# Shaping a minibinder against YkuV

A phenylalanine on a loop of YkuV, a thiol-disulfide oxidoreductase from Paenibacillus larvae, offers a binder an aromatic ring to gather around. The starting design, a 73-residue minibinder, meets it with a helix and a loop. Every structure and outcome here is a computer prediction, and none is a measurement.

Target sequence: MKNIFQTLRSLECWNGYQADVLENDSEHTFLYFWSVSCGYCKEILPAIQSFYEEMKNQVNVVGVHVPICEEDLDVSGIDKVILSHKIVTPILLDHHHDLFAIFQMGFLPSFVLIHTSEDVVDKHIGYEHVQDWLAHLHSILAPVKSGN

Starting binder: GLEDLRESAAKNADNRAPYRLRILHLDEDGDILAAPIFLVPEEEVDDLVAELQAIAEEDPDRYRFVPPSRRPN

Predicted starting complex, target first:
């Protein structure tokens, strides 16, 4: 049952962004799942922001905040971490895990690359080897240079 | 350890199951590093609670059990 984009569009967006969370008409959307209380999640955020700055014309990059404890539901706490960690991507608030549960990952941080057809192209669970995995996605998504 | 819990959580991540269980993995200062998240049907809750509570009781400096919650439908 493919209802990823319906679920994604049903979620509240964090107030720091005014634009549609799908900022361009790319055929691919990259979701990163994280939480403000998750220490390992915060360690990988700089890598994700760098990936966004390089790839934002080839992929929609969207953060999905997934509470792991009651304190994670506090929007002012979410505001603080987004600002202090300089998160520049759109952020969806997945307070009830509706989007996160679709991908059956059970852990944060987690990442999925999806196509507009709702095919899951790739996913990565956990904080280990995230830089290597992002480099792999970059190779899939970057324009291919002719004659290489 | 944490790796075993992550594998178990991935196997118990039924997106239609209404109950959410978590076990918090803590650093040396007691701050949360990660939390394997289980999504299970009602009939599996009691056994999983007992298992996660036992893990947290055996190593309370590294793990904290969070009581189960029901997701909205």
């Amino acid at each position: 049952m493919k209802n990823i984009f319906q679920t994604l569009r049903s979620l509240e967006c964090w107030n720091g962004y005014q634009a549609d969370v799908l900022e361009n008409d790319s055929e691919h959307t990259f979701l990163y799942f994280w939480s403000v209380s998750c220490g390992y999640c915060k360690e990988i955020l700089p890598a994700i922001q760098s990936f966004y700055e390089e790839m934002k014309n080839q992929v929609n990059v969207v953060g999905v905040h997934v509470p792991i404890c009651e304190e994670d539901l506090d929007v002012s706490g979410i505001d603080k971490v987004i600002l202090s960690h300089k998160i520049v991507t759109p952020i969806l608030l997945d307070h009830h895990h509706d989007l996160f549960a679709i991908f059956q990952m059970g852990f944060l941080p987690s990442f999925v690359l999806i196509h507009t057809s709702e095919d899951v192209v790739d996913k990565h669970i956990g904080y280990e080897h995230v830089q290597d995995w992002l480099a792999h996605l970059h190779s899939i998504l970057a324009p291919v240079k002719s004659g290489n | 350890g944490l790796e075993d819990l992550r594998e178990s959580a991935a196997k118990n991540a039924d997106n239609r199951a209404p109950y959410r269980l978590r076990i918090l993995h803590l650093d040396e200062d007691g701050d949360i590093l990660a939390a394997p998240i289980f999504l299970v049907p009602e009939e599996e809750v009691d056994d999983l609670v007992a298992e996660l509570q036992a893990i947290a009781e055996e190593d309370p400096d590294r793990y904290r059990f969070v009581p189960p919650s029901r997701r909205p439908n």

That phenylalanine is the target's F107. Substitutions are always in the binder, and the residues they touch belong to the target. Each variant is compared with the baseline, the best design up to that point.

## Variant 1

Q: Binder R6, in the first helix, rests on target F107, hydrogen-bonds to the I125 backbone and forms a salt bridge with E128. Strand residue R22 and loop residue A35 touch I68, while L33 lies against Y40 and makes backbone hydrogen bonds with G39 and Y40. What do R6Q, R22V, L33H and A35S do together?

A: The variant ranks far lower, and the model cannot place it reliably. Glutamine cannot form a salt bridge, which may matter, but no substitution is isolated.

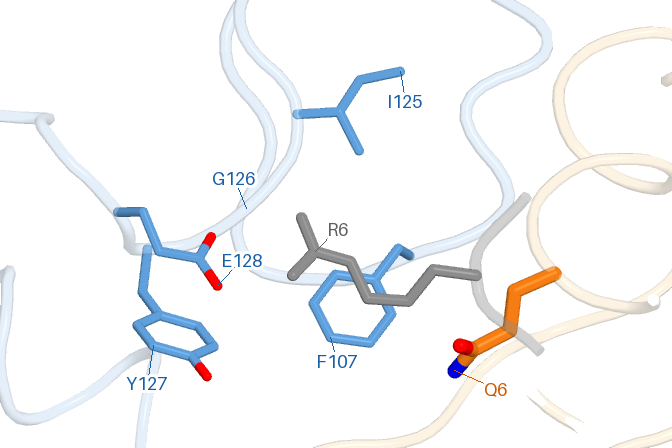
R6Q, overlaid on the baseline pose near target F107, I125 and E128, with the old side chain gray, the new one orange and target residues blue. Each close-up shows one of several predicted models, with close polar atoms joined by dashes; only those that persist from model to model count as bonds in the text.

## Variant 2

Q: Binder A13 sits in a loop against target Q104. How does A13K fare?

A: It comes out behind in the prediction. A backbone hydrogen bond to Q104 replaces the packing contact, so the snug fit of a small side chain may be worth more here.

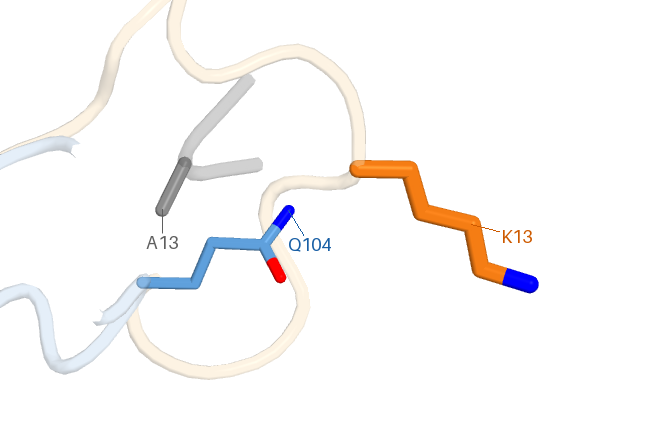
A13K beside target Q104, with the old binder overlaid on the new pose.

## Variant 3

Q: Binder loop residues A13 and R16 touch target Q104 and M1, respectively. In the strands, L24 grazes I68 and L39 rests on A101. What follows from A13S, R16H, L24F and L39A?

A: Predicted binding is much weaker, with no trustworthy pose. Alanine at 39 offers less nonpolar surface, though any of the four could be responsible.

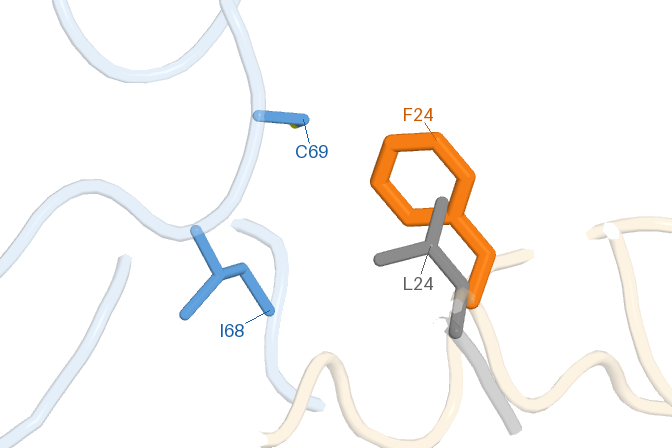
L24F near target I68 and C69, overlaid on the baseline pose.

## Variant 4

Q: Binder loop residue I32 leans on target S37 and shares a backbone hydrogen bond with G39. What happens with I32P?

A: The calculation strongly disfavors it and settles on no clear binding mode. Proline restricts the backbone and might disturb this loop, but there are no dependable contacts to check.

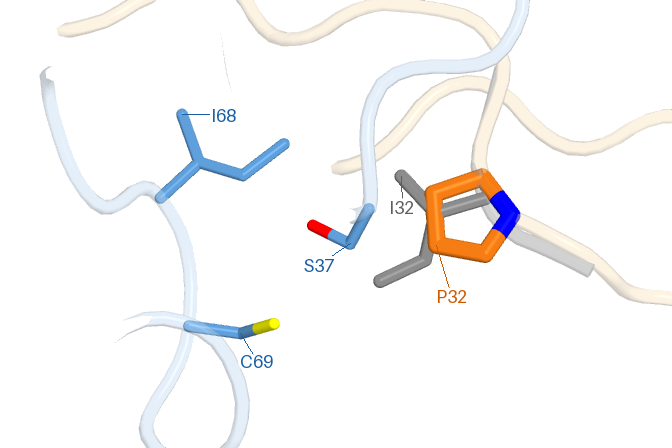
I32P with target S37, I68 and C69.

## Variant 5

Q: Binder N15, in the loop after the first helix, lies against target A101 and I102. What does N15P do?

A: It comes out far ahead in the prediction and becomes the baseline. P15 keeps those contacts and adds Q104, while binder I37 gains a contact with I68. The nonpolar ring probably suits this patch and may hold the loop in a useful shape.

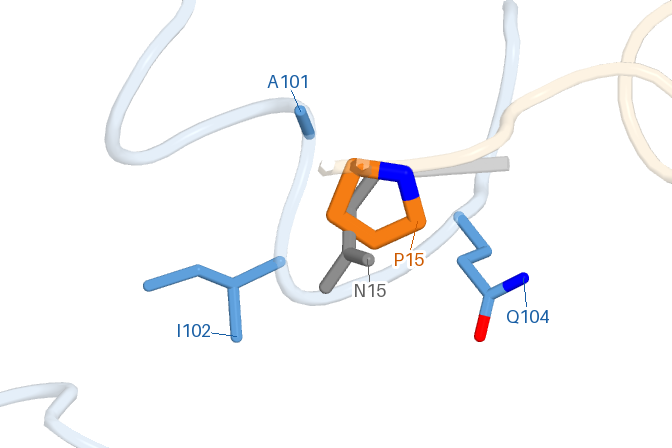
N15P with target A101, I102 and Q104.

## Variant 6

Q: With P15 in place, binder I32 still touches target S37 and bonds to the G39 backbone. How does I32P fare now?

A: It ranks lower, though a pose is retained. P32 keeps the contacts of isoleucine, while target I68 gains binder L24 as a partner and loses I37. These small shifts do not clearly explain the drop.

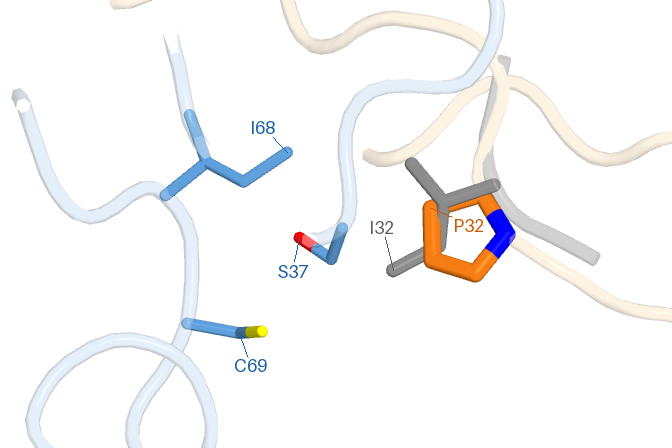
I32P near target S37, I68 and C69.

## Variant 7

Q: In the binder's strands, R20 rests on target H97 and hydrogen-bonds to the H95 backbone, and L39 touches A101. In its loops, I32 meets S37 and G39, and S69 has no stable partner. What comes of R20V, I32P, L39F and S69R?

A: Predicted binding is stronger, and all four are carried into the new baseline. V20 keeps H97 but gives up the hydrogen bond, P32 preserves the old contacts, F39 spreads across H97, F100 and A101, and R69 forms a salt bridge with E70.

Elsewhere, binder L24 settles on I68, I37 trades I68 and H97 for L108, and P15 loses I102. The wider aromatic contact and the new charge pair are plausible sources of the gain, but neither is tested alone. P32, unfavorable by itself, may simply be riding along.

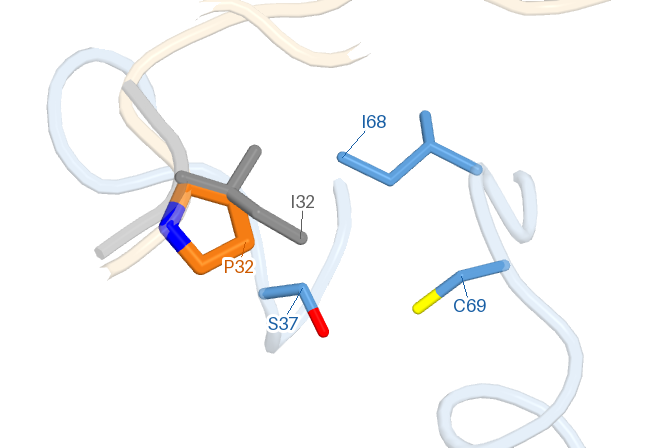
I32P alongside target S37, I68 and C69.

## Variant 8

Q: In the binder's first helix, L2 touches target F107 and E3 lies near the like-charged E128. Strand residue L24 contacts I68, and loop residue L33 holds G39 and Y40. How do L2A, E3D, L24M and L33F fare?

A: The set falls far behind in the prediction, and its placement is uncertain. Alanine would cover less of F107 and aspartate keeps the negative charge, but the cause cannot be singled out.

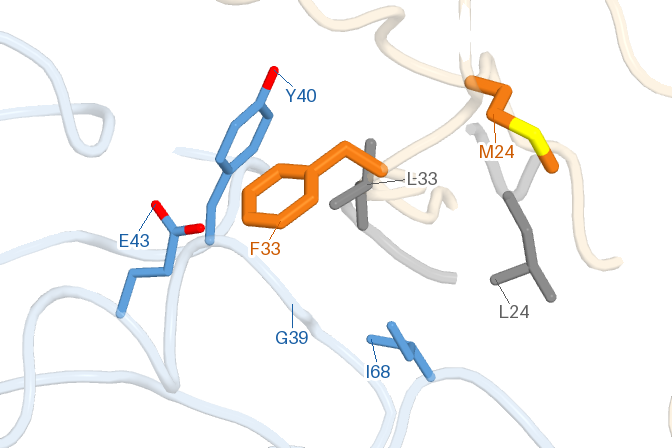
L33F and L24M with target G39, Y40, E43 and I68.

## Variant 9

Q: Binder P15 touches target A101 and Q104, L33 meets G39 and Y40, and F39 covers H97, F100 and A101. Loop residue V66 just brushes I68 and C69. What is the effect of P15R, L33I, F39Q and V66A?

A: The variant is heavily disfavored by the calculation, which finds no convincing pose. Putting polar side chains in place of the two rings beside A101 is one possible cause.

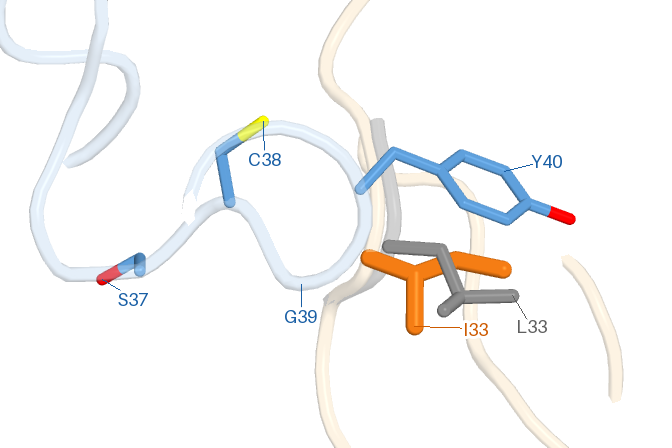
L33I near target S37, C38, G39 and Y40, overlaid on the baseline pose.

## Variant 10

Q: Binder L2 touches target F107, and L24 touches I68. In the second strand, I37 nestles against F100, G106 and L108 and bonds to the G106 backbone, while F39 covers H97, F100 and A101. What about L2F, L24V, I37V and F39P?

A: Together they rank far lower, without a reliable pose. The valines offer less packing surface, and proline could distort the strand, but these effects cannot be separated.

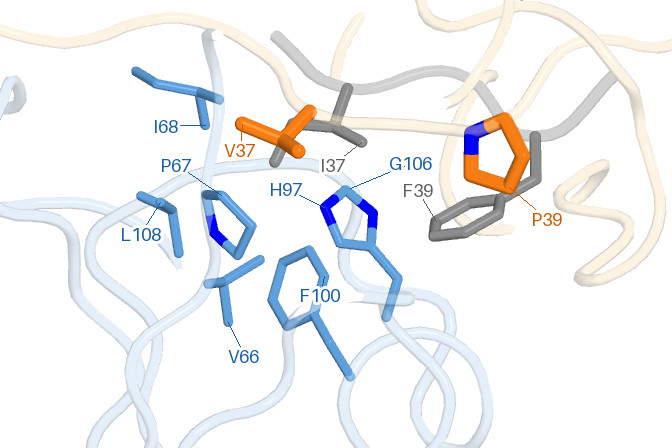
I37V and F39P with target H97, F100, G106 and L108.

## Variant 11

Q: Binder loop residue R16 has no lasting target contact in this baseline. What does the charge reversal R16D do?

A: Predicted binding is about the same, and the baseline keeps R16. Aspartate also finds no steady partner, which suggests that charge here matters little.

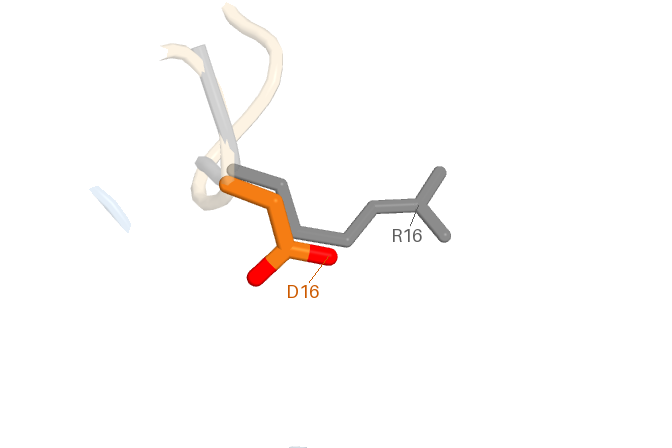
R16D, with no target residue close enough to be drawn.

## Variant 12

Q: Binder R6 links the first helix to target F107, the I125 backbone and E128. How does R6P fare?

A: It lands far behind in the prediction. P6 still touches F107, but the hydrogen bond and salt bridge vanish, and binder P15 loses Q104. The missing polar links are a likely cause, and proline may also strain the helix.

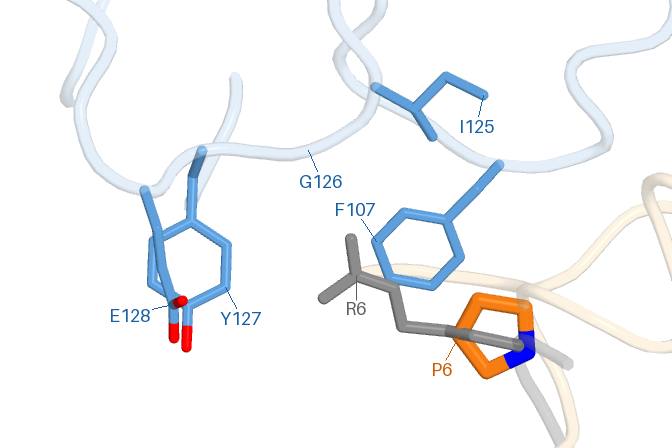
R6P with target F107, I125 and E128.

## Variant 13

Q: In the binder's strands, R22 touches target I68 and I37 meets F100, G106 and L108. In its loops, A34 sits against Y40 and F107, and R71 forms a salt bridge with D98. What results from R22L, A34R, I37T and R71K?

A: Predicted binding is far weaker, and the docking is unresolved. Arginine may crowd the aromatic rings, and threonine brings a hydroxyl to a nonpolar patch, though neither is isolated.

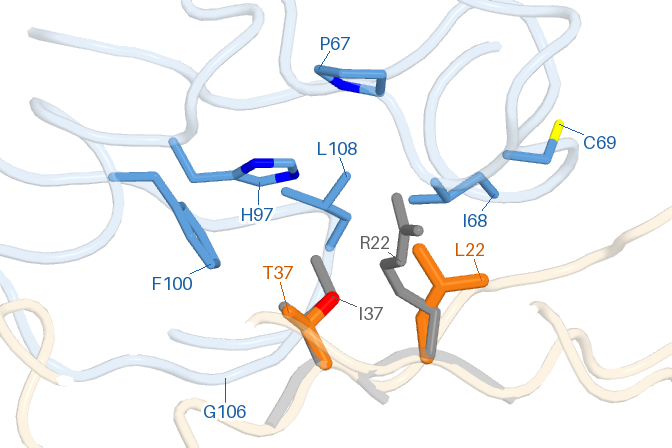
I37T and R22L near target I68, F100, G106 and L108, overlaid on the baseline pose.

## Variant 14

Q: Binder V20 rests on target H97, L24 on I68, and I37 on F100, G106 and L108, while R69 pairs with E70. What do V20L, L24V, I37L and R69T do?

A: The variant ranks much lower. L20 keeps H97, but V24 only skims I68 and T69 loses the salt bridge. L37 retains its packing and backbone bond with G106 yet loses F100 and L108. Side-chain shape seems to matter at 37, although the other losses may share the blame.

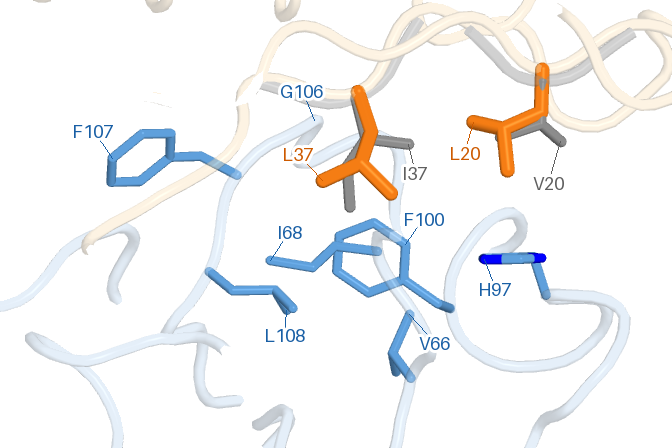
I37L and V20L with target H97, F100, G106 and L108.

## Variant 15

Q: Binder I37 fits against target F100 and L108 while pairing with the G106 backbone. What happens with I37Y alone?

A: The calculation disfavors it by a wide margin and yields no dependable pose. The space seems to suit isoleucine's compact, branched shape, and tyrosine is probably too bulky.

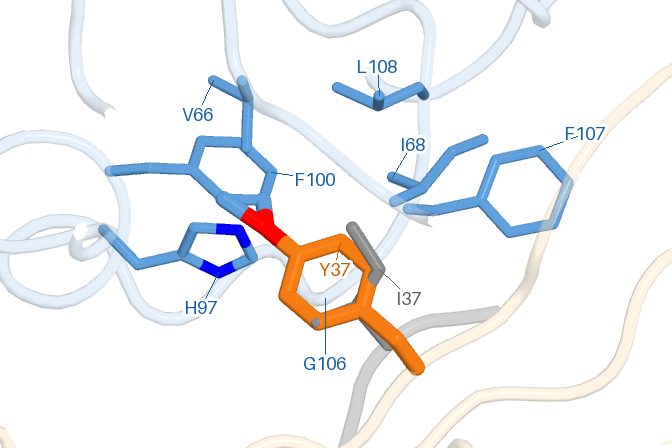
I37Y with target F100, G106, F107 and L108.

## Variant 16

Q: Binder R6 lies along target F107 and reaches I125 and E128. What does R6G do?

A: Predicted binding is much weaker. G6 scarcely reaches G106 and F107, and the polar links are gone. Binder A34 and P36 also lose F107, and P15 loses Q104. New contacts, a backbone hydrogen bond from A13 to Q104 and packing of L33 on G39, do not compensate. As with proline, the likely cost is the loss of arginine's anchoring, perhaps with a less stable helix.

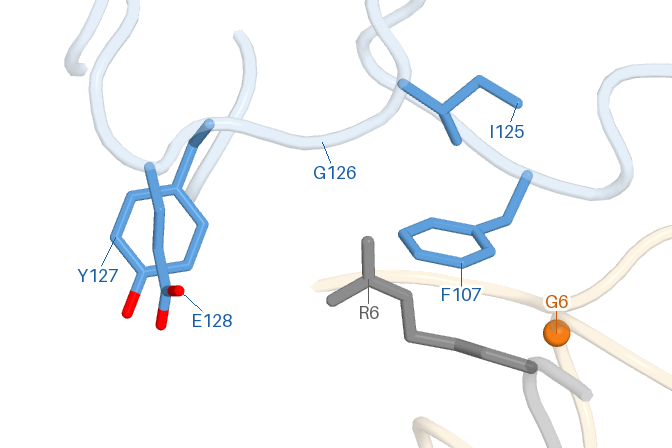
R6G with target F107, I125 and E128.

## Variant 17

Q: Binder L24 and A35 touch target I68, L33 meets G39 and Y40, and I37 contacts F100, G106 and L108. How do L24F, L33F, A35F and I37E fare?

A: They come out far behind in the prediction, with no credible placement. The added rings could crowd the interface, and glutamate would put a charge in a nonpolar patch, but the individual costs are unknown.

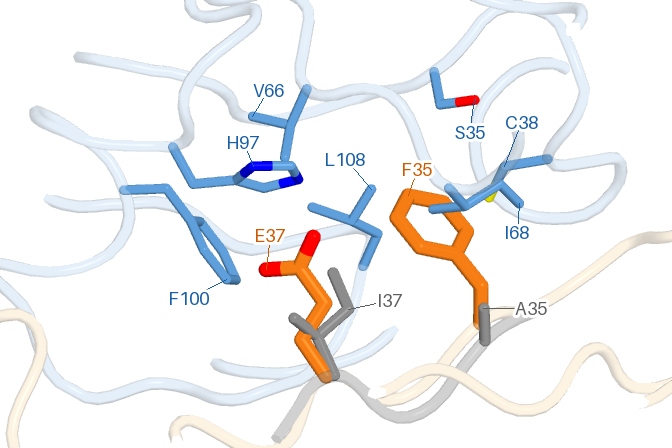
I37E and A35F near target I68, H97, F100 and L108, overlaid on the baseline pose.

## What the target wants

The best design is variant 7, which carries N15P, R20V, I32P, L39F and S69R. It ranks far higher than the start, and its interface is predicted with confidence.

Final binder: GLEDLRESAAKNADPRAPYVLRILHLDEDGDPLAAPIFFVPEEEVDDLVAELQAIAEEDPDRYRFVPPRRRPN

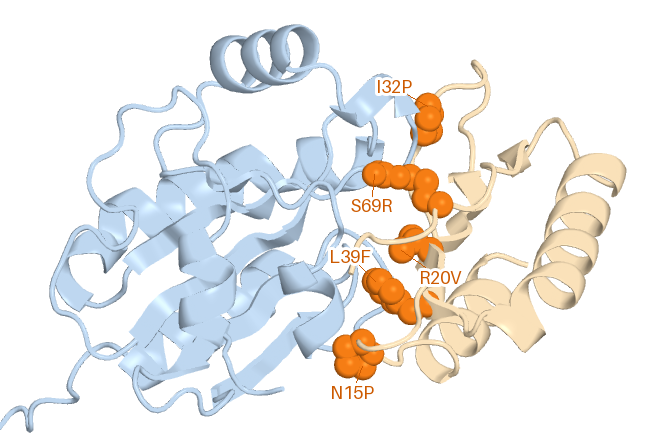
The final complex, with the target pale blue, the binder pale orange and the side chains that differ from the start as orange spheres.

The predictions favor arginine at binder position 6, covering target F107 and reaching I125 and E128. They also favor proline at 15 against A101 and Q104, alanine over lysine at 13, and isoleucine at 37 against F100, G106 and L108. Single substitutions inform each of these choices.

Support is less direct for an aromatic F39 over target H97, F100 and A101, for V20 on H97, and for the arginines at 69 and 71 that pair with E70 and D98. The modelled interface also uses binder L2, A34 and P36 around F107, and R22, L24 and A35 on I68. Backbone hydrogen bonds join binder positions 32 and 33 to target G39 and Y40, and position 37 to G106.

The calculations argue against proline or glycine at 6, tyrosine at 37, and proline at 32 as a lone substitution. Every variant that alters L33 or I37 ranks far lower, though most carry other substitutions too. Position 16, by contrast, accepts a charge reversal with little predicted effect.